A tryptophan on one of the target's helices stood out at this site, with a cluster of phenylalanines nearby and a stretch of strands and acidic loops beyond. The target was the Immunity protein 63 domain-containing protein of Monoglobus pectinilyticus, and the binder was a 63-residue minibinder.

Target sequence: MMPVINDYEKKLILKNTEFLFKKGFIIIDEDSYCLIYSNGKVKFSIFYERYEEASDISVKFIKENESFSVGWISRIMDKNKQVNYKQKMENIFYLLKFIEQNYNSVTNIHVCKRVMGEVEKLFRDDKF

Starting binder: MSEILEMLLALAKTSKEKGEPVRFWLEGGSQAMYKLENDDRPRPLSPERQIEIWEEYKKRRRR

The predicted pose of the binder on its target:
């Protein structure tokens, strides 16, 4: 079975996640199609899509058992977002940089919940 | 998130009717995921793709 990311792509992701190691994260799963980092309170899952879907990063709050899309968080919080989400590695690197720059917000469940409230309102009001 | 879930359920029904079944769900309450029936890999449904699907869904529903 072919891996979702090759060794070069994995090496680039490891380089771009060095800030997570400094914050006490370790890799807890690097199986066939995702890389998962955890510090015991929060998990970041890096997902890939080969065909037509852009990649995303999920943040999970372990105690609460709630997960949120960093793609949505960045879309709501970064008004100047300019990334080709269909370029797998470009999107992943954008999201990792966004997490690094906005770490306290992304790892705050109340901020994440507020963002999802904004997302729901956009769907309800048809204002994309 | 009820609007997004409603959209995903309708999309799953349409894909099944076309003979290309796809499973959709919200993992952990808000992370949209999908899985092709013949592929065990769960995959994220990007925000941009969700918006595209939502626009198509609204056109078909006739409000």
């Amino acid at each position: 079975m072919m891996p979702v990311i090759n060794d070069y792509e994995k090496k680039l992701i490891l380089k771009n996640t060095e800030f997570l190691f400094k914050k006490g994260f370790i890799i807890i799963d690097e199986d066939s199609y995702c890389l998962i980092y955890s510090n015991g309170k929060v998990k970041f899952s890096i997902f890939y899509e080969r065909y037509e879907e852009a990649s995303d990063i999920s943040v999970k709050f372990i105690k609460e058992n709630e997960s949120f899309s960093v793609g949505w968080i960045s879309r709501i919080m970064d008004k100047n977002k300019q990334v080709n989400y269909k370029q797998k590695m470009e999107n992943i690197f954008y999201l990792l940089k966004f997490i690094e720059q906005n770490y306290n917000s992304v790892t705050n469940i109340h901020v994440c919940k507020r963002v999802m409230g904004e997302v729901e309102k956009l769907f309800r009001d048809d204002k994309f | 998130m009820s609007e997004i879930l409603e959209m995903l359920l309708a999309l799953a029904k349409t894909s099944k009717e076309k003979g290309e079944p796809v499973r959709f769900w919200l993992e952990g309450g808000s992370q949209a995921m999908y899985k092709l029936e013949n592929d065990d890999r769960p995959r994220p449904l990007s925000p941009e793709r969700q918006i595209e699907i939502w626009e198509e869904y609204k056109k078909r529903r006739r409000r």

All structures were predicted, and every verdict on binding was computed from them, not measured.

At the start, the binder's second helix met that tryptophan, Trp72, with Pro47, Gln50 and Ile51. Binder Ile4 and Trp54 lay against target Phe123, a binder strand ran past target Ser67 to Ser69, and the following loop crossed target Tyr33, Phe47 and Glu49. Each variant was made from the best design so far, its parent.

## Variant 1: position 42

The first variant changed binder proline 42 to asparagine, and predicted binding was greatly diminished. This loop proline had only grazed target Tyr33, yet without it the binder could not be placed with confidence. So light a contact hardly explained the loss; the ring may have held the loop in shape for its neighbours. The starting design remained the parent.

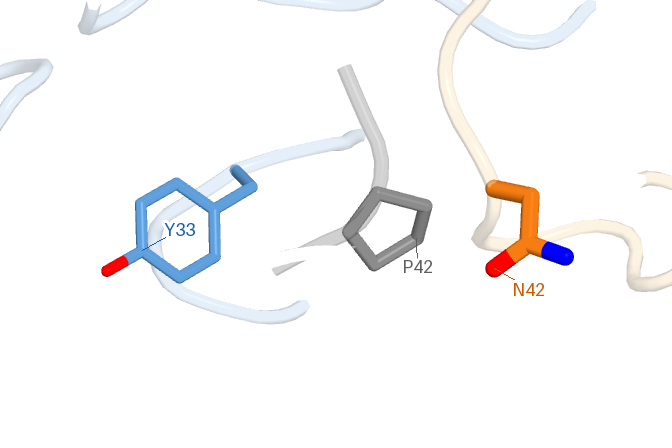
Proline 42 to asparagine beside target Tyr33, with the old side chain gray, the new one orange and the target's residues blue. Only one of the repeated predictions is pictured each time, with dashes for its possible hydrogen bonds; some don't hold up in repeat predictions, and the text doesn't count them.

## Variant 2: positions 46 and 51

Serine 46 to aspartate with isoleucine 51 to leucine was strongly detrimental to modelled binding. The loop serine had brushed target Ala54 and Tyr85, while the helical isoleucine sat against Trp72, Arg75 and Phe128. No reliable complex emerged. Either a new charge near an acidic loop or altered hydrophobic branching could have been responsible, and neither was kept.

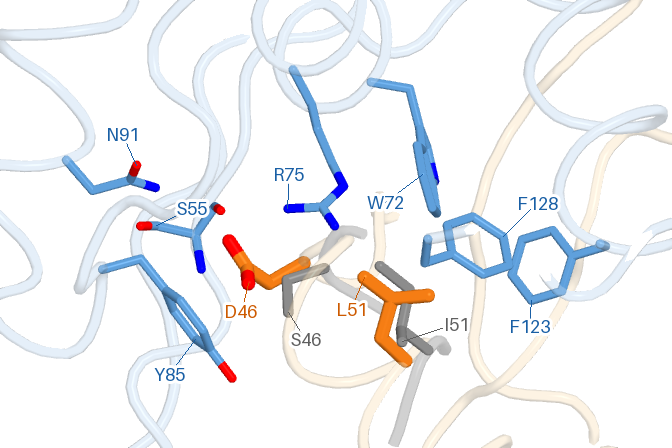
Isoleucine 51 to leucine and serine 46 to aspartate, with target Trp72, Arg75, Tyr85 and Phe128.

## Variant 3: positions 22 and 46

Given valine 22 to threonine and serine 46 to threonine, the model expected improved binding. Binder position 22 had no lasting target contact either way, whereas Thr46, with its extra methyl, settled against target Ala54. Binder Leu8 also reached target Phe123 and binder Arg41 paired with Glu49, although other polar links to target Glu49, Lys81 and Tyr85 disappeared. Neither mutation was isolated, and both were carried forward.

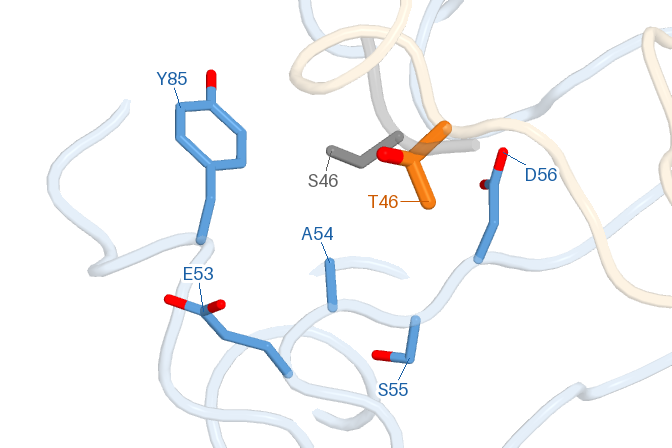
Serine 46 to threonine among target Glu53, Ala54, Asp56 and Tyr85.

## Variant 4: positions 4 and 41

Next came isoleucine 4 to aspartate and arginine 41 to glutamine, which sharply reduced predicted binding. Ile4, in the first helix, had rested on target Glu120 and Phe123, an unpromising setting for a carboxylate. Arg41 had touched target Tyr33 and paired with Glu49; glutamine did neither. The binder shifted, bringing Asp4 against target Tyr51, and the parent was retained.

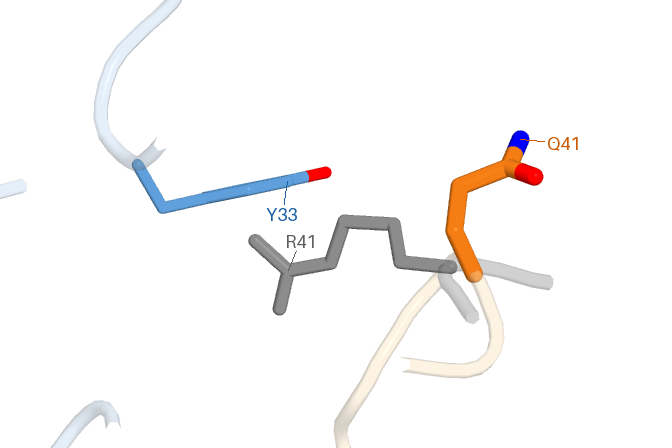
Arginine 41 to glutamine near target Tyr33, with the old binder laid onto the new pose.

## Variant 5: positions 30, 41 and 42

Serine 30 to glycine, arginine 41 to isoleucine and proline 42 to tryptophan were together very harmful to computed binding. In the binder's strand, glycine gave up the packing on target Phe68. Ile41 kept target Tyr33 but could not pair with Glu49, and Trp42, for all its bulk, lost the proline's contact with Tyr33. Added backbone freedom at 30 and 42 may also have cost something. All were discarded.

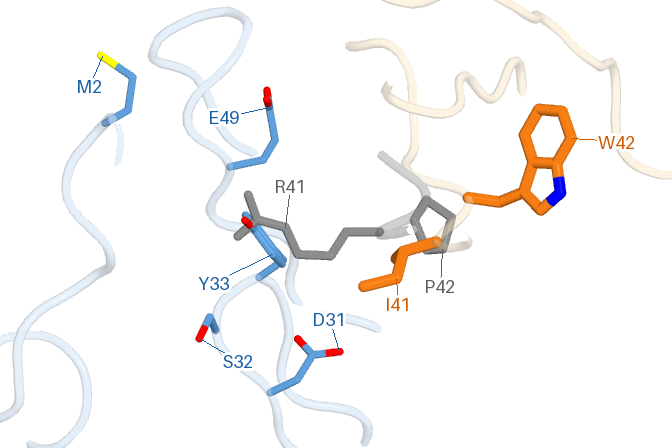
Arginine 41 to isoleucine and proline 42 to tryptophan, with target Asp31, Ser32, Tyr33 and Glu49.

## Variant 6: positions 44 and 47

With proline 44 to leucine and proline 47 to valine, the model expected much weaker binding. Pro44 had fitted against target Phe47 and Asp56, and Pro47, at the head of the second helix, against Gly71 and Trp72. The variant had no dependable placement and was dropped. Both prolines plausibly combined close packing with backbone restraint, though their shares could not be separated.

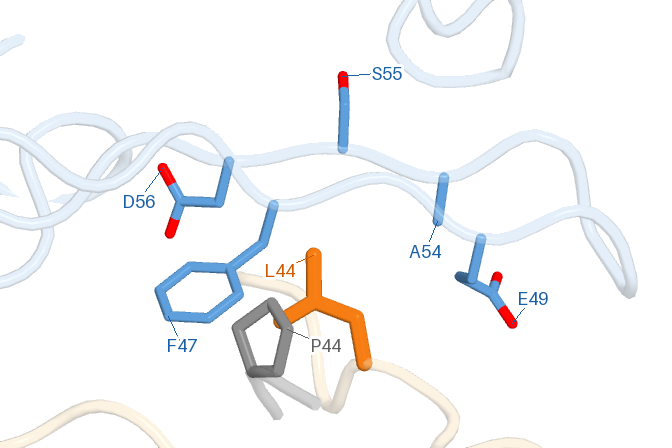
Proline 44 to leucine beside target Phe47, Ala54 and Asp56.

## Variant 7: positions 42 and 54

This variant examined proline 42 to alanine with tryptophan 54 to tyrosine, and predicted binding fell steeply. In the parent, which was kept, Pro42 lay on target Tyr33 and Trp54 on Phe123. The new complex was too uncertain to read. Replacing Pro42 alone had already been costly, so the tyrosine could not be singled out.

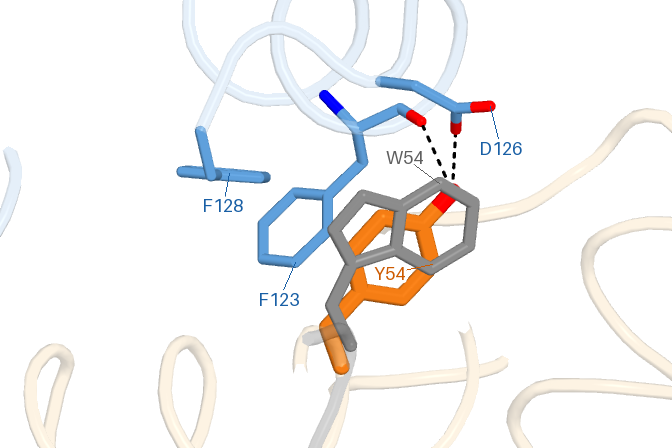
Tryptophan 54 to tyrosine with target Phe123, Asp126 and Phe128.

## Variant 8: position 3

For predicted binding, glutamate 3 to alanine was beneficial. The glutamate had put a negative charge close to target Glu120. Alanine instead packed against target Phe123 and Arg124, and its backbone hydrogen-bonded to Glu120. Binder Met1 and Glu6 now engaged Arg124, and Trp54 gained a hydrogen bond to the Phe123 backbone, although Ile4 and Leu8 lost some packing. Removing the repulsion probably let the first helix reseat. This became the parent.

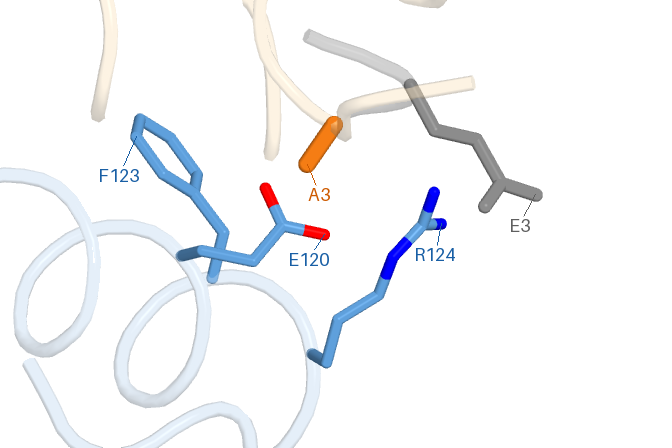
Glutamate 3 to alanine with target Glu120, Phe123 and Arg124, the old binder laid onto the new pose.

## Variant 9: positions 36 and 43

Given leucine 36 to phenylalanine and arginine 43 to glutamine, expected binding was far poorer. Phe36 found target Tyr51 where leucine had no steady partner, but Gln43 only skimmed Glu49, on which the arginine had rested. The binder moved, losing the hydrogen bonds from Gln31 to the backbone of target Ser67 and Ser69, and the salt bridge from Arg41 to Glu49. New aromatic packing apparently could not compensate, and the parent stayed.

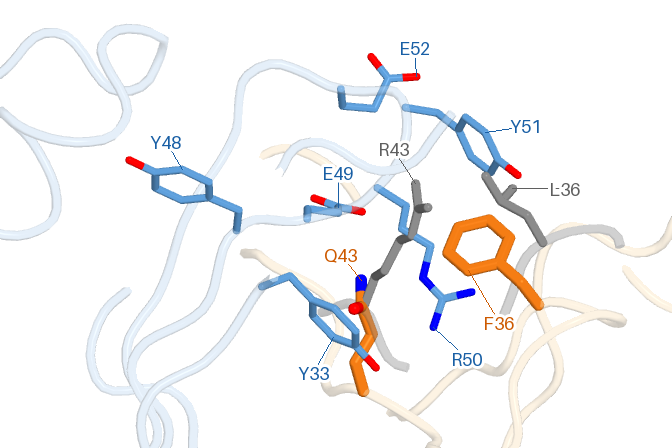
Arginine 43 to glutamine and leucine 36 to phenylalanine, with target Tyr33 and Tyr48 through Glu52.

## Variant 10: positions 6 and 55

Here the mutations were glutamate 6 to glycine and glutamate 55 to tyrosine, and modelled binding was diminished. Tyr55 removed a like charge near target Asp126 but made only glancing contact there and at Phe128. Gly6, a poor helix former, lost the salt bridge to target Arg124, which binder Met1 and Ala3 also released. Those losses may have outweighed any relief at 55. Neither mutation was kept.

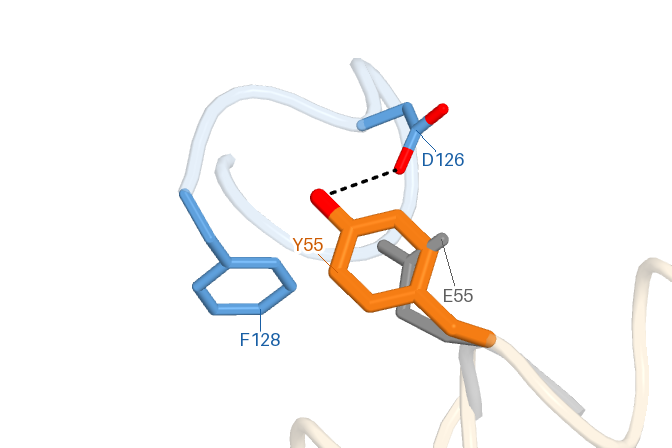
Glutamate 55 to tyrosine near target Asp126 and Phe128.

## Variant 11: position 54

Tryptophan 54 to leucine was severely detrimental to predicted binding. Leucine still touched target Phe123 and added Phe128, but it had no counterpart to the indole NH for bonding to the Phe123 backbone. Binder Gln31 also lost its hydrogen bonds to target Ser67 and Ser69. Hydrophobicity alone seemed insufficient here, and the tryptophan stayed.

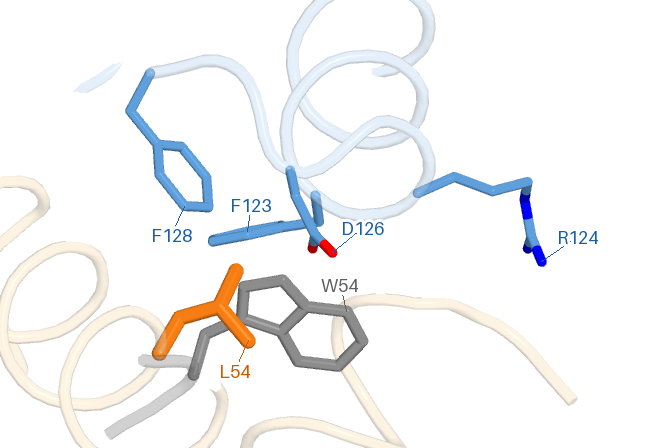
Tryptophan 54 to leucine among target Phe123, Arg124, Asp126 and Phe128.

## Variant 12: positions 3, 44 and 47

With alanine 3 to histidine, proline 44 to glycine and proline 47 to aspartate, the model expected greatly diminished binding. No trustworthy arrangement was found, and the variant was set aside. Judging from the parent, histidine might have crowded target Glu120 and Arg124, glycine removed the ring lying on Phe47, and aspartate brought charge to Trp72. Any of these could have contributed.

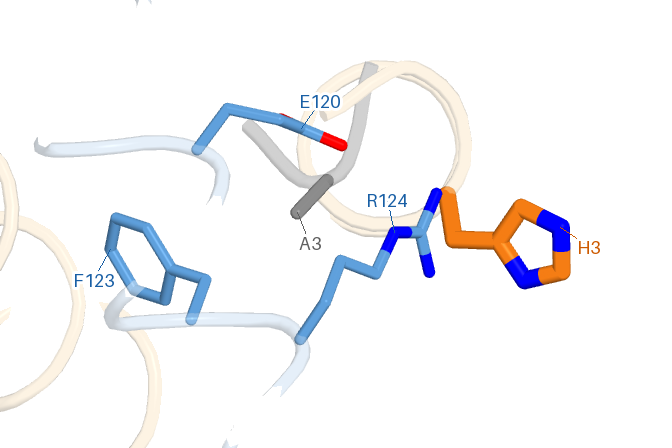
Alanine 3 to histidine with target Glu120, Phe123 and Arg124, the variant laid onto the earlier design's pose.

## Variant 13: positions 11 and 55

Leucine 11 to alanine was examined with glutamate 55 to asparagine, and predicted binding was enhanced. Binder position 11 held no steady target contact before or after. Asn55 merely brushed target Phe128, but the like charge beside Asp126 was gone, and binder Met7 and Ile51 closed onto Phe123. Charge relief was a reasonable explanation, though the smaller residue at 11 might also have helped. Both entered the parent.

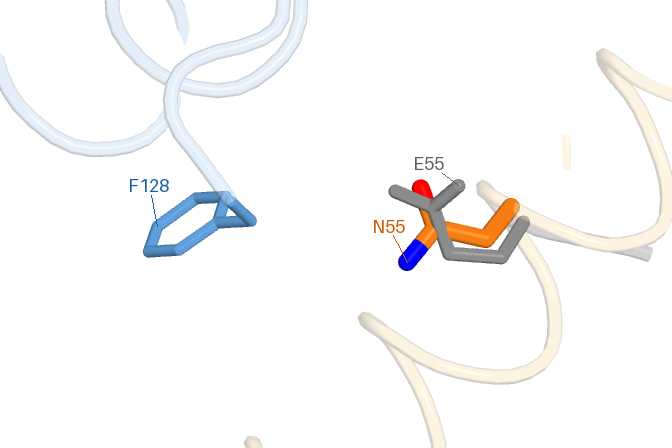
Glutamate 55 to asparagine beside target Phe128.

## Variant 14: positions 41, 48 and 59

Arginine 41 to isoleucine, glutamate 48 to aspartate and lysine 59 to alanine were jointly beneficial to computed binding. By now Arg41 contacted only target Tyr33; isoleucine kept that and added Val4. Asp48 preserved the salt bridge to target Arg75 while letting go of Tyr85, and position 59 stayed off the interface. Binder Tyr34 gained a hydrogen bond to target Glu52, and Ser30 lost touch with Met116.

All three were carried forward, with no separate credit. The result suggested that Ile41 had not been the main trouble in variant 5, although the parent there differed.

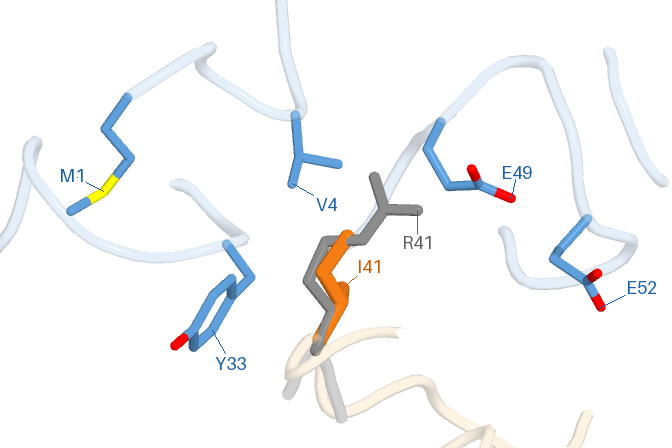
Arginine 41 to isoleucine with target Val4, Tyr33, Glu49 and Glu52.

## Variant 15: positions 2, 36 and 62

Given serine 2 to isoleucine, leucine 36 to tyrosine and arginine 62 to leucine, the model expected far weaker binding. Tyr36 kept the packing on target Glu52 and added a hydrogen bond, while position 62 had no steady partner either way. Ile2 lost the serine's faint contact with target Arg124, binder Met1 lost its bond there, and Ala3 came away from Phe123 and Arg124. A loosened amino terminus was a plausible cause, and the parent stood.

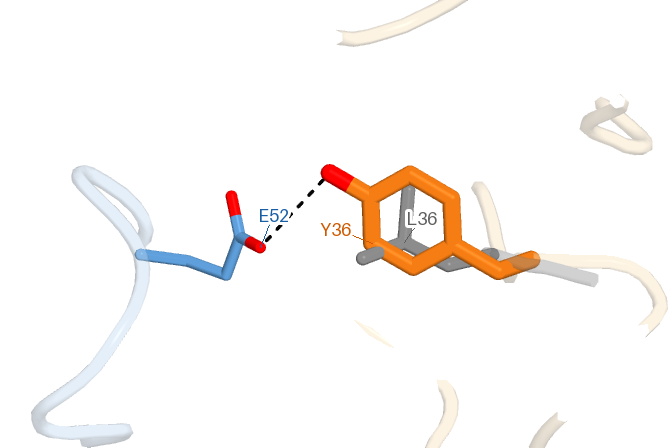
Leucine 36 to tyrosine beside target Glu52.

## Variant 16: positions 6 and 47

This variant combined glutamate 6 to serine with proline 47 to tyrosine, and predicted binding declined. Tyr47 retained target Gly71 and Trp72, reached Arg75 and hydrogen-bonded to Lys81, but binder Asp48 lost its salt bridge to Arg75. Ser6 gave up the pairing with target Arg124, and the bond from binder Met1 went too. The lost salt bridges may have mattered more than the scattered gains. Neither mutation was retained.

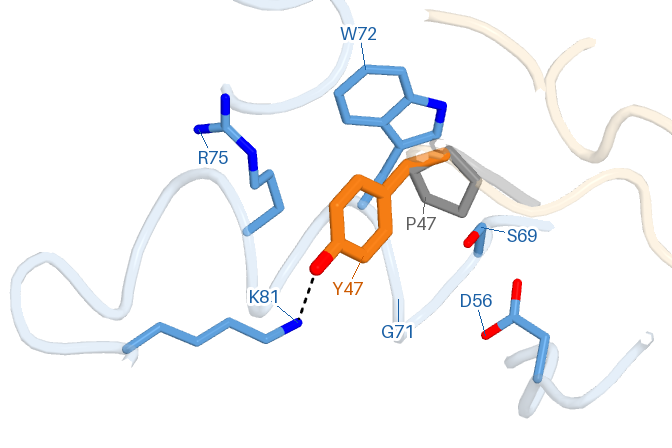
Proline 47 to tyrosine among target Gly71, Trp72, Arg75 and Lys81.

## Variant 17: positions 6, 40 and 43

Glutamate 6 to valine, aspartate 40 to glutamate and arginine 43 to alanine were highly detrimental to modelled binding. In the parent, Glu6 paired with target Arg124, the Asp40 backbone bonded to Tyr33, and Arg43 paired with Glu49 while lying on Glu52 and Ala54. The variant could not be positioned reliably, perhaps because separate charged anchors vanished together, and it was discarded.

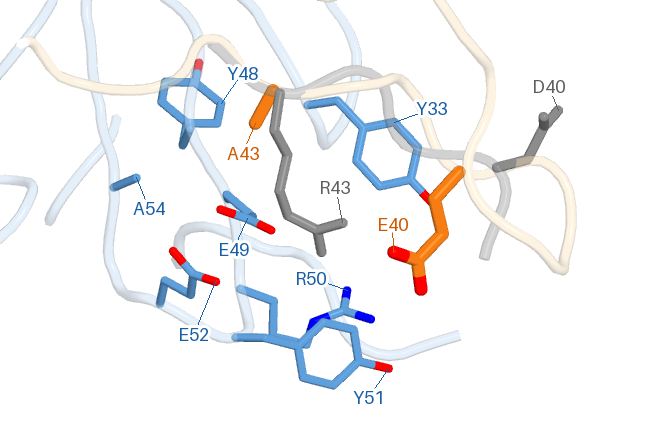
Arginine 43 to alanine and aspartate 40 to glutamate, with target Tyr33, Glu49, Glu52 and Ala54.

## What the target wanted

The best design was variant 14, predicted to bind far better than the start and modelled with a confident interface. Its changed residues were Ala3, Ala11, Thr22, Ile41, Thr46, Asp48, Asn55 and Ala59.

Final binder: MSAILEMLLAAAKTSKEKGEPTRFWLEGGSQAMYKLENDDIPRPLTPDRQIEIWNEYKARRRR

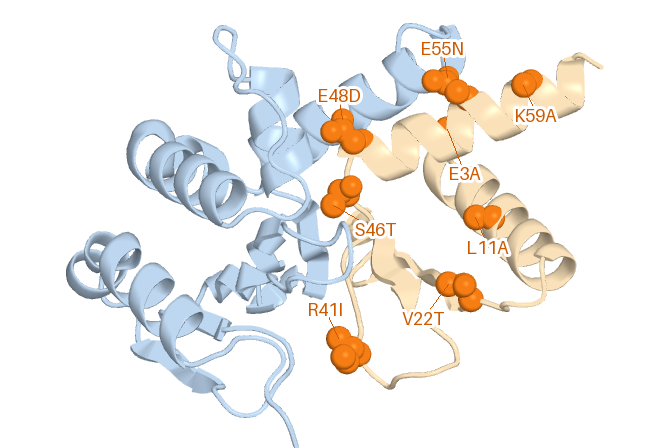
The final complex, with the target pale blue, the binder pale orange and side chains that differ from the start as orange spheres.

The predictions favored surrounding target Phe123 with nonpolar residues from both binder helices: a small Ala3, then Ile4, Met7, Ile51 and a Trp54 able to donate a hydrogen bond. Binder Pro47, Gln50 and Ile51 covered target Trp72, while Gly28 and Gln31 paired backbone to backbone with Ser67. In the binder's loop, the favored design kept prolines at 42 and 44, with branched side chains at 41 and 46 against target Tyr33 and Ala54 respectively. Single mutations supported the choices at 3, 42 and 54; the rest depended on combined changes or on contacts alone.

Charge was best matched locally, with binder acids at 6 and 48 facing target Arg124 and Arg75, arginine at 43 facing Glu49, and neutral residues at 3 and 55 near Glu120 and Asp126. The predictions disfavored acids beside those target acids, replacing the interface prolines and shrinking Trp54. They also went against variants that gained aromatic contacts while giving up existing salt bridges or backbone hydrogen bonds.